User: The target is a bacterial jacalin-type lectin domain-containing protein.
Target sequence: MTISLKPIAQAKPSLSVLALDSEGLRVVNKSTGATRAIAFGTKEADVVSILTNLRGKPRNRGVNQECGAGPLGFASWADGLSLQFNKGRFAGWKVDGRSQGANKLTTIDGVGTGSTRTQLNKAYTVKVSQSSLGTEFSAGSLGGLLSGSKPADRVTSLWSGITCFFR
Starting antibody Fv, with heavy (HC) and light (LC) chains each numbered sequentially: VH: EVKLVESGGGLVQPGGSLKLSCAASGITFTSPLESWVRQTPEKRLEWVAYIMSIQGLIYYPDTVKGRFTISRDNAKNSLYLQMSSLRSEDTAMYYCARSSRRDDDNFALGVWGAGTTVTVSS VL: DIQMTQSPSSLSASLGGKVTITCKASQDIDKELAWYQHKPGKGPRLLIQYGSILQPDIPSRFTGSGSGRDYSFSISNLEPEDIAIYYCLQLYDSITFGGGTQLEIK

Here is the predicted structure of the unmutated complex.
Amino acid sequence: MTISLKPIAQAKPSLSVLALDSEGLRVVNKSTGATRAIAFGTKEADVVSILTNLRGKPRNRGVNQECGAGPLGFASWADGLSLQFNKGRFAGWKVDGRSQGANKLTTIDGVGTGSTRTQLNKAYTVKVSQSSLGTEFSAGSLGGLLSGSKPADRVTSLWSGITCFFR
Amino acid sequence: EVKLVESGGGLVQPGGSLKLSCAASGITFTSPLESWVRQTPEKRLEWVAYIMSIQGLIYYPDTVKGRFTISRDNAKNSLYLQMSSLRSEDTAMYYCARSSRRDDDNFALGVWGAGTTVTVSS
Amino acid sequence: DIQMTQSPSSLSASLGGKVTITCKASQDIDKELAWYQHKPGKGPRLLIQYGSILQPDIPSRFTGSGSGRDYSFSISNLEPEDIAIYYCLQLYDSITFGGGTQLEIK
């Protein structure tokens, strides 16, 4: 895991876009491609402040007492992004591909919900298995669900870190 | 280790066309940002074009907009610059450059080729 | 457009000495600034990003500092291999470069 030494960027909505990352999130400058990490372990208040400036206030916030991994703080947005916080620290994220607009959220490699298995395999080394969640994949620290196991099947959920699942 | 090799430079007349290629080797993933940058005879560096994987963004400065087209072929690990309506002020050494994504903060262009020369002269 | 004013345009210095190059941005660029070394026949080499973060394999005698609009780059213990053109580059909004500084060693 590589932790960036530079300060957390002040995001301007007109200059910046959020990207998903296997070790957290990134703020990407749309006109230069420069990125700044929002790593797992960042204080919850800092992460929520950055995302609020970039994409508006979370639709929902709270603590989910019934997660399989134990109680987790959360913040979620209407496009299906949710963040997980463990003891006030950024611990995980998930994107639900059923939400409108979820496919606009991608990794810096352009992978997100709606990507085909072929696109996923071009970006990452992928392992696919069946689990209680369905057709599940892993790509290093990234995880997710596919609509099936064929090359044209698509990512339906994507996540990294500690997430709220019942298995 | 990623290495970039430009090709396709040469001598052309004003109004002519030229296609530059940049082949990448040692790559196992798609670069988040790829760019063309040129160095003029006066030793000034000028950004020419870039293409990003996130949102499919493509950008050109006004000096080349409408005349140059950046594209890439991920299957061949190659970046291209199609140049048309060439002018004498387009004479330069053309470099391809890209971000690195693994284990690095890639906010700057960290990997460059050695360049290919374009000369636009009667 | 963000204009980068790089000074001086050329330098001559002695082996083992220290030089400093500056870049001033036309607006606050929030440390979105990189320094490059360029030698004939090779591509530019990234030395420093985010104003001060030294790249892997770059000797610690290269340093960068600054904030806001004003940035500095220094080379200490100058060696013959440091003969090059040095450029700053801002990445805050559209990429623009400083005019370059030719370093020579006398």

Advisor: All structures and binding effects here come from computation rather than measurement.

User: Say what HC Leu57→Asp together with HC Phe107→Glu does to the interaction with the target.

Advisor: The pair is predicted to loosen it greatly. In the starting design, our template, HC Leu57 in CDR-H2 rests against target Lys30, and HC Phe107 in CDR-H3 covers target Ala34 and Thr35. The mutant has no reliable pose. Trading two hydrophobic side chains for carboxylates plausibly sacrifices packing and adds a cost for shedding water, though neither swap can be blamed individually. The template stays.

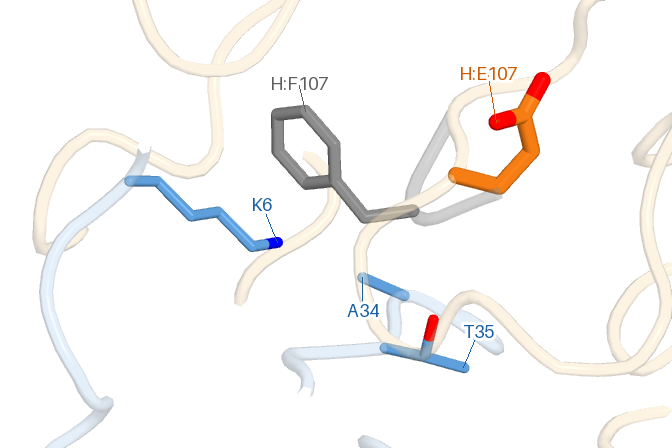
HC Phe107→Glu, laid onto the earlier design's pose near target Lys6, Ala34 and Thr35, with the old side chain gray, the new one orange and target residues blue. In every panel, a dashed line is a polar contact in that particular model; the discussion ignores those that don't recur across predictions.

User: What is your best estimate for LC Asp93→Thr: does it strengthen, weaken or preserve binding?

Advisor: Weakens, by this prediction. LC Asp93 in CDR-L3 hydrogen-bonds to target Ser31, and with threonine there the antibody cannot be placed with confidence. Threonine can form hydrogen bonds too, but its branched, neutral side chain may be a poor stand-in for a carboxylate facing a serine. Aspartate is kept.

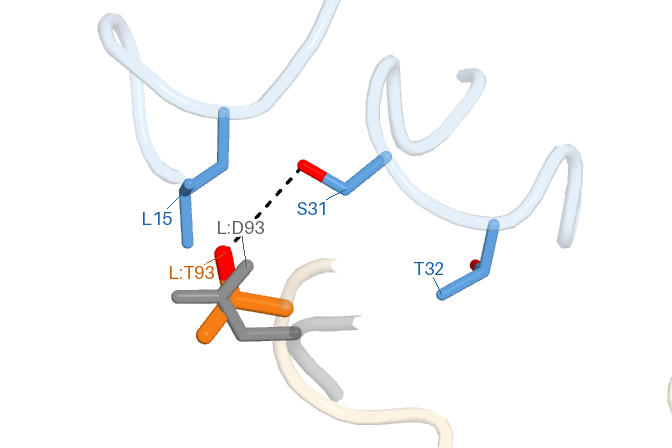
LC Asp93→Thr, with target Leu15, Ser31 and Thr32.

User: What is your verdict on HC Ser53→Asn: a help, a hindrance, or neither?

Advisor: Neither, really, as modelled. HC Ser53 in CDR-H2 lies against target Asp109. Asparagine keeps that contact and adds a hydrogen bond to the backbone of target Ile108. Other contacts rearrange: HC Ile54 picks up target Ile108 but leaves Ala19, for example, and HC Met52 leaves target Gly33. Gains and losses seem to cancel, and the swap is not carried forward.

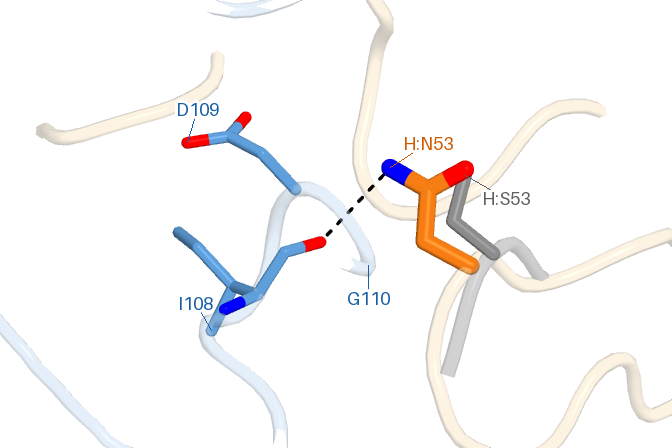
HC Ser53→Asn, with target Ile108, Asp109 and Gly110.

User: What is the expected binding outcome of HC Ile54→Tyr?

Advisor: Probably diminished binding. HC Ile54 in CDR-H2 sits on a hydrophobic patch formed by the target's strand residues Val17, Ala19 and Val28. The tyrosine mutant yields no trustworthy pose. A compact aliphatic side chain suits such a patch, whereas a long ring with a polar tip may not fit. Isoleucine stays.

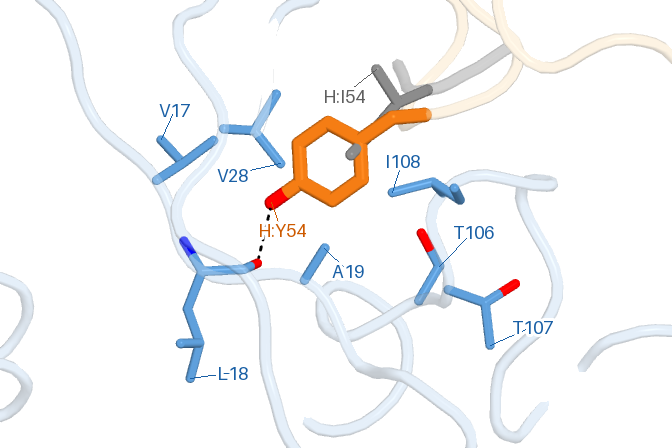
HC Ile54→Tyr, with target residues including Val17, Ala19, Val28 and Ile108.

User: Is HC Ala108→Tyr a neutral change as far as binding goes?

Advisor: No, it's predicted to be highly beneficial. Neither alanine nor tyrosine at this CDR-H3 position holds a steady target contact in this comparison, so direct contacts don't explain the gain. Elsewhere, HC Thr30 forms a backbone-to-backbone hydrogen bond with target Lys122, and HC Asn77 also bonds to that lysine, while LC Tyr50 loses its hydrogen bond to target Arg36. The larger ring may brace the loop or adjust how the antibody sits. This mutant becomes the template.

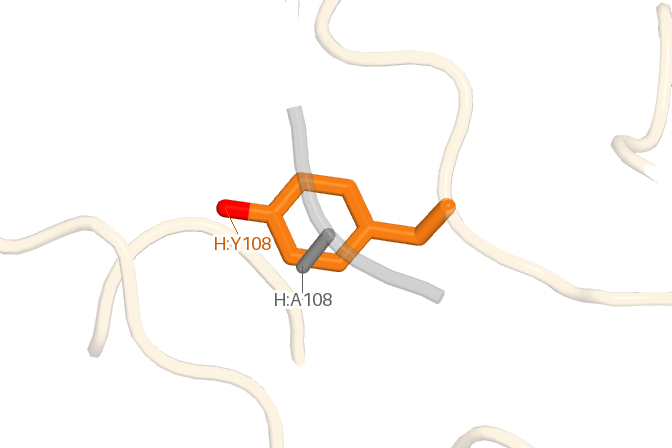
HC Ala108→Tyr, with no target residue close enough to be drawn.

User: Say what HC Gln55→Lys does to the interaction.

Advisor: It loosens the modelled interaction sharply. HC Gln55 in CDR-H2 only grazes target Val17 and Lys104, yet the lysine mutant has no dependable pose. A positive charge so near target Lys104 could be repelled, which would make even a lightly touching position sensitive. The template is unchanged.

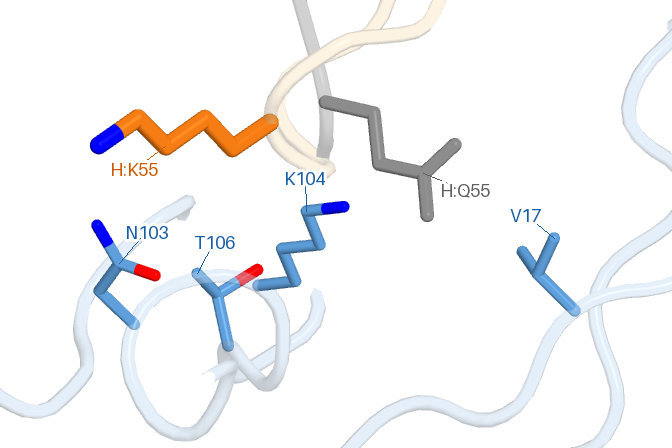
HC Gln55→Lys, with target Val17, Asn103, Lys104 and Thr106.

User: By your best estimate, do HC Ser53→Ala and HC Asp105→Ala together strengthen, weaken or preserve binding?

Advisor: They strengthen it, by this prediction. HC Ala53 lies against target Asp109 as serine did, so the hydroxyl appears dispensable. In CDR-H3, HC Asp105 had a salt bridge to target Arg26, and alanine makes no lasting contact. However, HC Arg101 gains a salt bridge to target Asp21 and packing against Ile108, and HC Asp104 meets target Glu23, while LC Leu91 loses its packing against target Thr32.

Giving up one salt bridge may let CDR-H3 settle into a better arrangement, but the credit cannot be divided between the swaps. Both join the template.

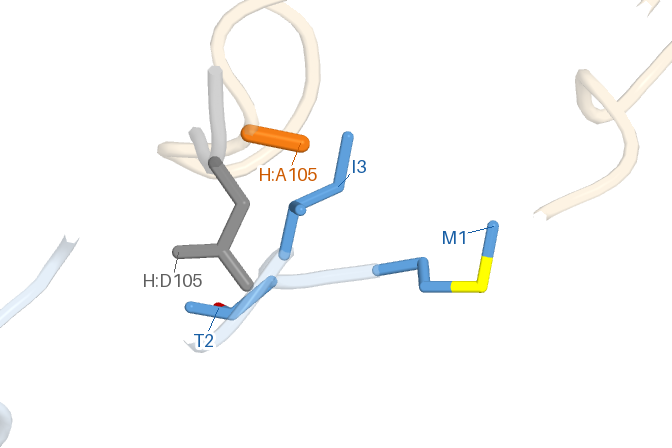
HC Asp105→Ala, with the old binder laid onto the new pose and target Met1, Thr2 and Ile3 drawn.

User: On this template, is HC Gln55→Lys a help, a hindrance, or neither?

Advisor: A major hindrance, according to the prediction. Here HC Gln55 hydrogen-bonds to the backbone of target Lys104, and lysine finds no stable partner. The pose moves: HC Ile54 slides from target Val17 and Ala19 toward Ile108, and HC Arg101 loses target Asp21. New packing by HC Phe107 on target Thr35 and Ile108 does not compensate. The neutral amide seems to help hold CDR-H2 over its hydrophobic patch, and it is retained.

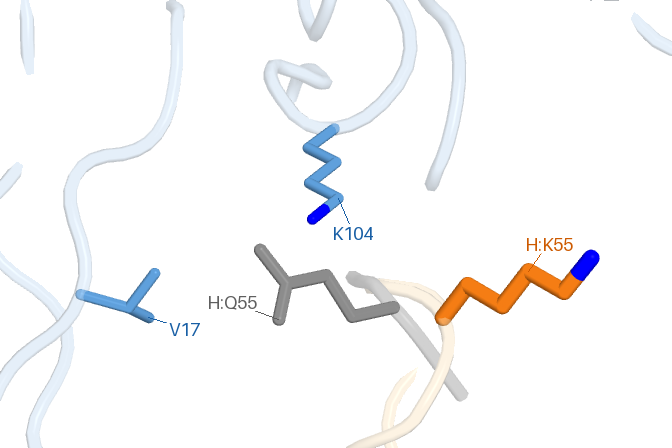
HC Gln55→Lys, with target Val17 and Lys104.

User: What is the expected outcome of HC Thr28→Asp combined with HC Gln55→Lys?

Advisor: Probably much diminished binding. HC Thr28 in CDR-H1 only brushes target Lys122, and aspartate does no more, despite its complementary charge. HC Lys55 trades the bond to target Lys104 for a faint touch on Thr106. The pose shifts again, with HC Ile54 leaving target Val17 and Ala19 and HC Arg101 leaving target Asp21. This resembles the lysine swap alone, so aspartate offers no evident rescue. Neither is kept.

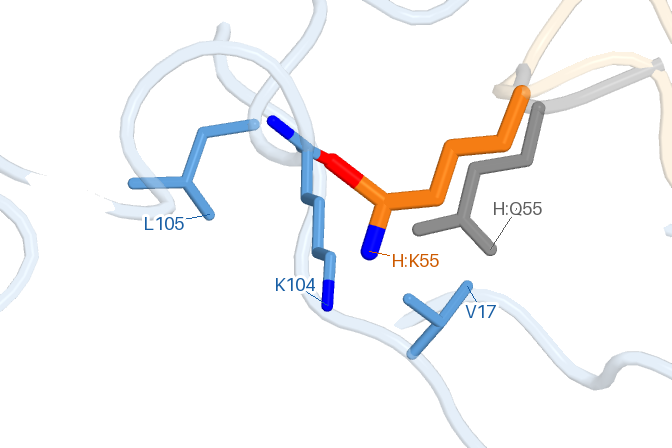
HC Gln55→Lys, with target Val17, Lys104 and Leu105.

User: Is HC Gln55→Lys with HC Arg101→Ser a neutral change?

Advisor: No, it's predicted to be very detrimental. HC Arg101 in CDR-H3 forms salt bridges with target Asp21 and Asp109 and leans on Ile108, though it also lies near the like-charged target Arg26. Serine, short and uncharged, keeps none of these contacts. HC Lys55 rests against target Lys104 without the hydrogen bond, and HC Ile54 loses target Val17. Losing the arginine looks costly, but the lysine is harmful by itself, so serine's share is unknown. The template stands.

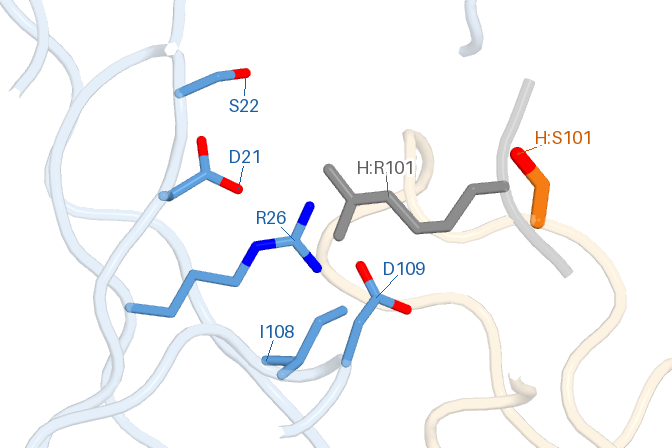
HC Arg101→Ser, with target Asp21, Ser22, Arg26, Ile108 and Asp109.

User: Say what HC Asn106→Ser does to the interaction.

Advisor: It loosens it greatly, as computed. HC Asn106 in CDR-H3 hydrogen-bonds to target Thr35 and nestles against Ile108, whereas serine just skims target Ala34 and Thr35. HC Arg101 also loses target Asp21 and Ile108, and HC Asp104 loses target Glu23. Serine is presumably too short to span the same gap, and the spread of losses suggests that asparagine steadies the loop. It stays.

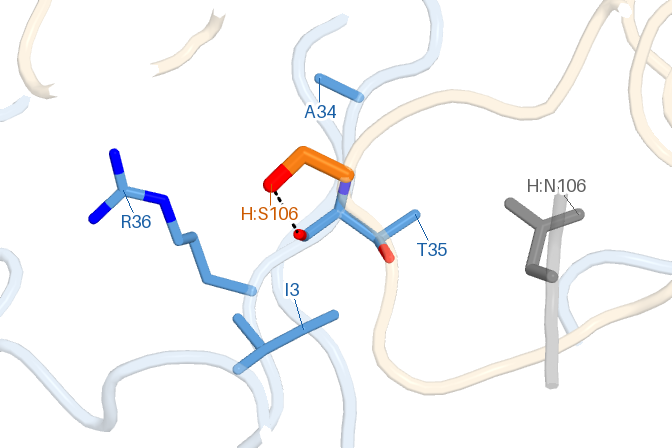
HC Asn106→Ser, with the old binder laid onto the new pose and target Ile3, Ala34, Thr35 and Arg36 drawn.

User: What is your best estimate for HC Pro32→Ser plus HC Ala53→Leu?

Advisor: They weaken binding severely, by this prediction. HC Pro32 in CDR-H1 sits against target Ile108, and HC Ala53 against neighboring Asp109. No credible pose emerges for the mutant. Serine gives up proline's rigidity and nonpolar surface, while leucine may crowd an acidic spot that accepts serine, asparagine and alanine. Either could be responsible, and neither is adopted.

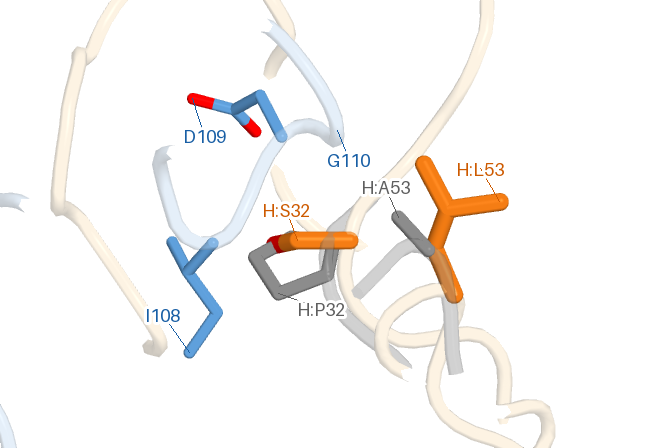
HC Ala53→Leu and HC Pro32→Ser, with target Ile108, Asp109 and Gly110.

User: And your verdict on HC Tyr50→Trp with LC Tyr92→Leu?

Advisor: A large predicted hindrance. HC Tyr50 in CDR-H2 hydrogen-bonds to the backbone of target Lys30, Ser31 and Thr32 and presses against that loop. Tryptophan, lacking the hydroxyl, keeps only the packing on target Thr32. In CDR-L3, LC Tyr92 bonds through its backbone to target Asn29, and leucine makes only glancing contacts. The antibody shifts, and HC Arg101 loses target Asp21 and Ile108. The missing hydroxyl is a plausible cause, but it is not isolated. Both tyrosines remain.

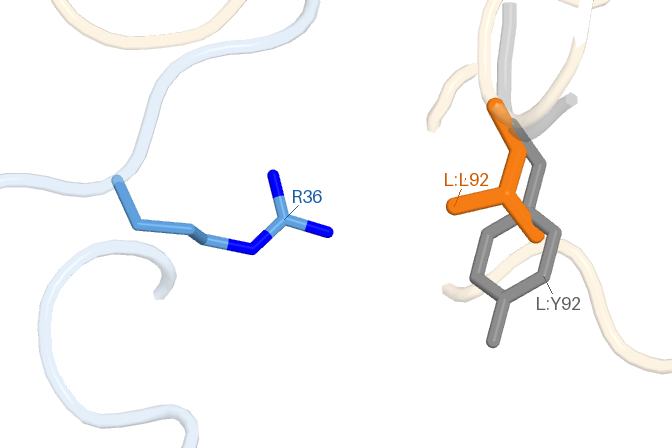
LC Tyr92→Leu, with the old binder laid onto the new pose and target Arg36 drawn.

User: What is the expected outcome of LC Tyr92→Ala with LC Ser94→Val?

Advisor: Probably far weaker binding. These CDR-L3 residues use their backbones to hydrogen-bond to target Asn29 and Ser31, respectively, and their replacements hardly reach the target. The pose changes, HC Arg101 loses target Asp21 and Ile108, and new packing by HC Phe107 fails to make up for it. Since the lost LC bonds come from the backbone, the side chains may matter by shaping the loop, though their effects cannot be separated. The template is kept.

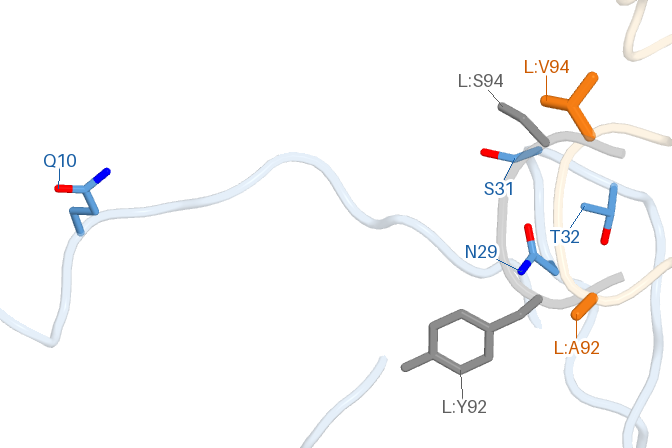
LC Tyr92→Ala and LC Ser94→Val, with target Gln10, Asn29, Ser31 and Thr32.

User: Which design comes out best overall?

Advisor: The one carrying HC Ser53→Ala, HC Asp105→Ala and HC Ala108→Tyr, which is predicted to bind far better than the start. Its interface is confidently modelled, and here HC Tyr108 does reach the target, bonding to the backbone of Thr32 and covering Thr32, Gly33 and Ala34.
Its sequence is: VH: EVKLVESGGGLVQPGGSLKLSCAASGITFTSPLESWVRQTPEKRLEWVAYIMAIQGLIYYPDTVKGRFTISRDNAKNSLYLQMSSLRSEDTAMYYCARSSRRDDANFYLGVWGAGTTVTVSS VL: DIQMTQSPSSLSASLGGKVTITCKASQDIDKELAWYQHKPGKGPRLLIQYGSILQPDIPSRFTGSGSGRDYSFSISNLEPEDIAIYYCLQLYDSITFGGGTQLEIK

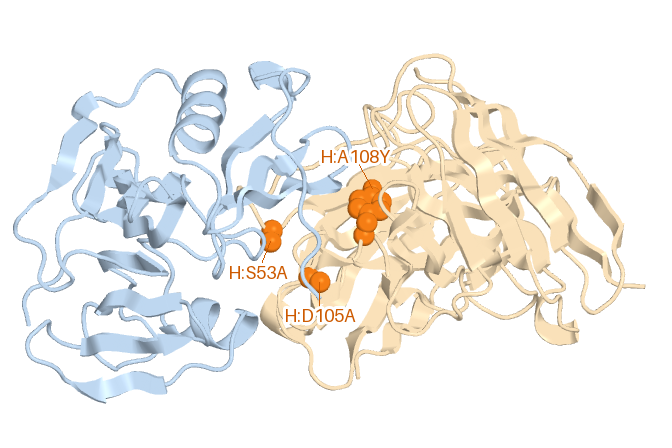
The whole final complex, with the target pale blue, the binder pale orange and side chains that differ from the start as orange spheres.

User: What does this target want from a binder?

Advisor: The predictions favor hydrogen bonds along the target's Asn29 to Thr32 stretch, supplied by HC Tyr50, the carboxylate of LC Asp93 and the CDR-L3 backbone, with an aromatic HC Tyr108 alongside. They favor compact, aliphatic HC Ile54 on target Val17 and Ala19, a modest side chain at HC position 53, and neutral amides at HC Gln55 and Asn106 to reach target Lys104 and Thr35. Charges pair up in the best model, with HC Arg101 between target Asp21 and Asp109 and LC Asp30 and Glu32 at target Arg36, while HC Thr30 holds the backbone of target Lys122.

They disfavor lysine at HC 55, tyrosine at HC 54, serine at HC 106 and threonine at LC 93. More tentatively, since the swaps come in pairs, they argue against acids at HC 57 and 107 and against replacing HC Pro32, HC Tyr50, LC Tyr92 or LC Ser94.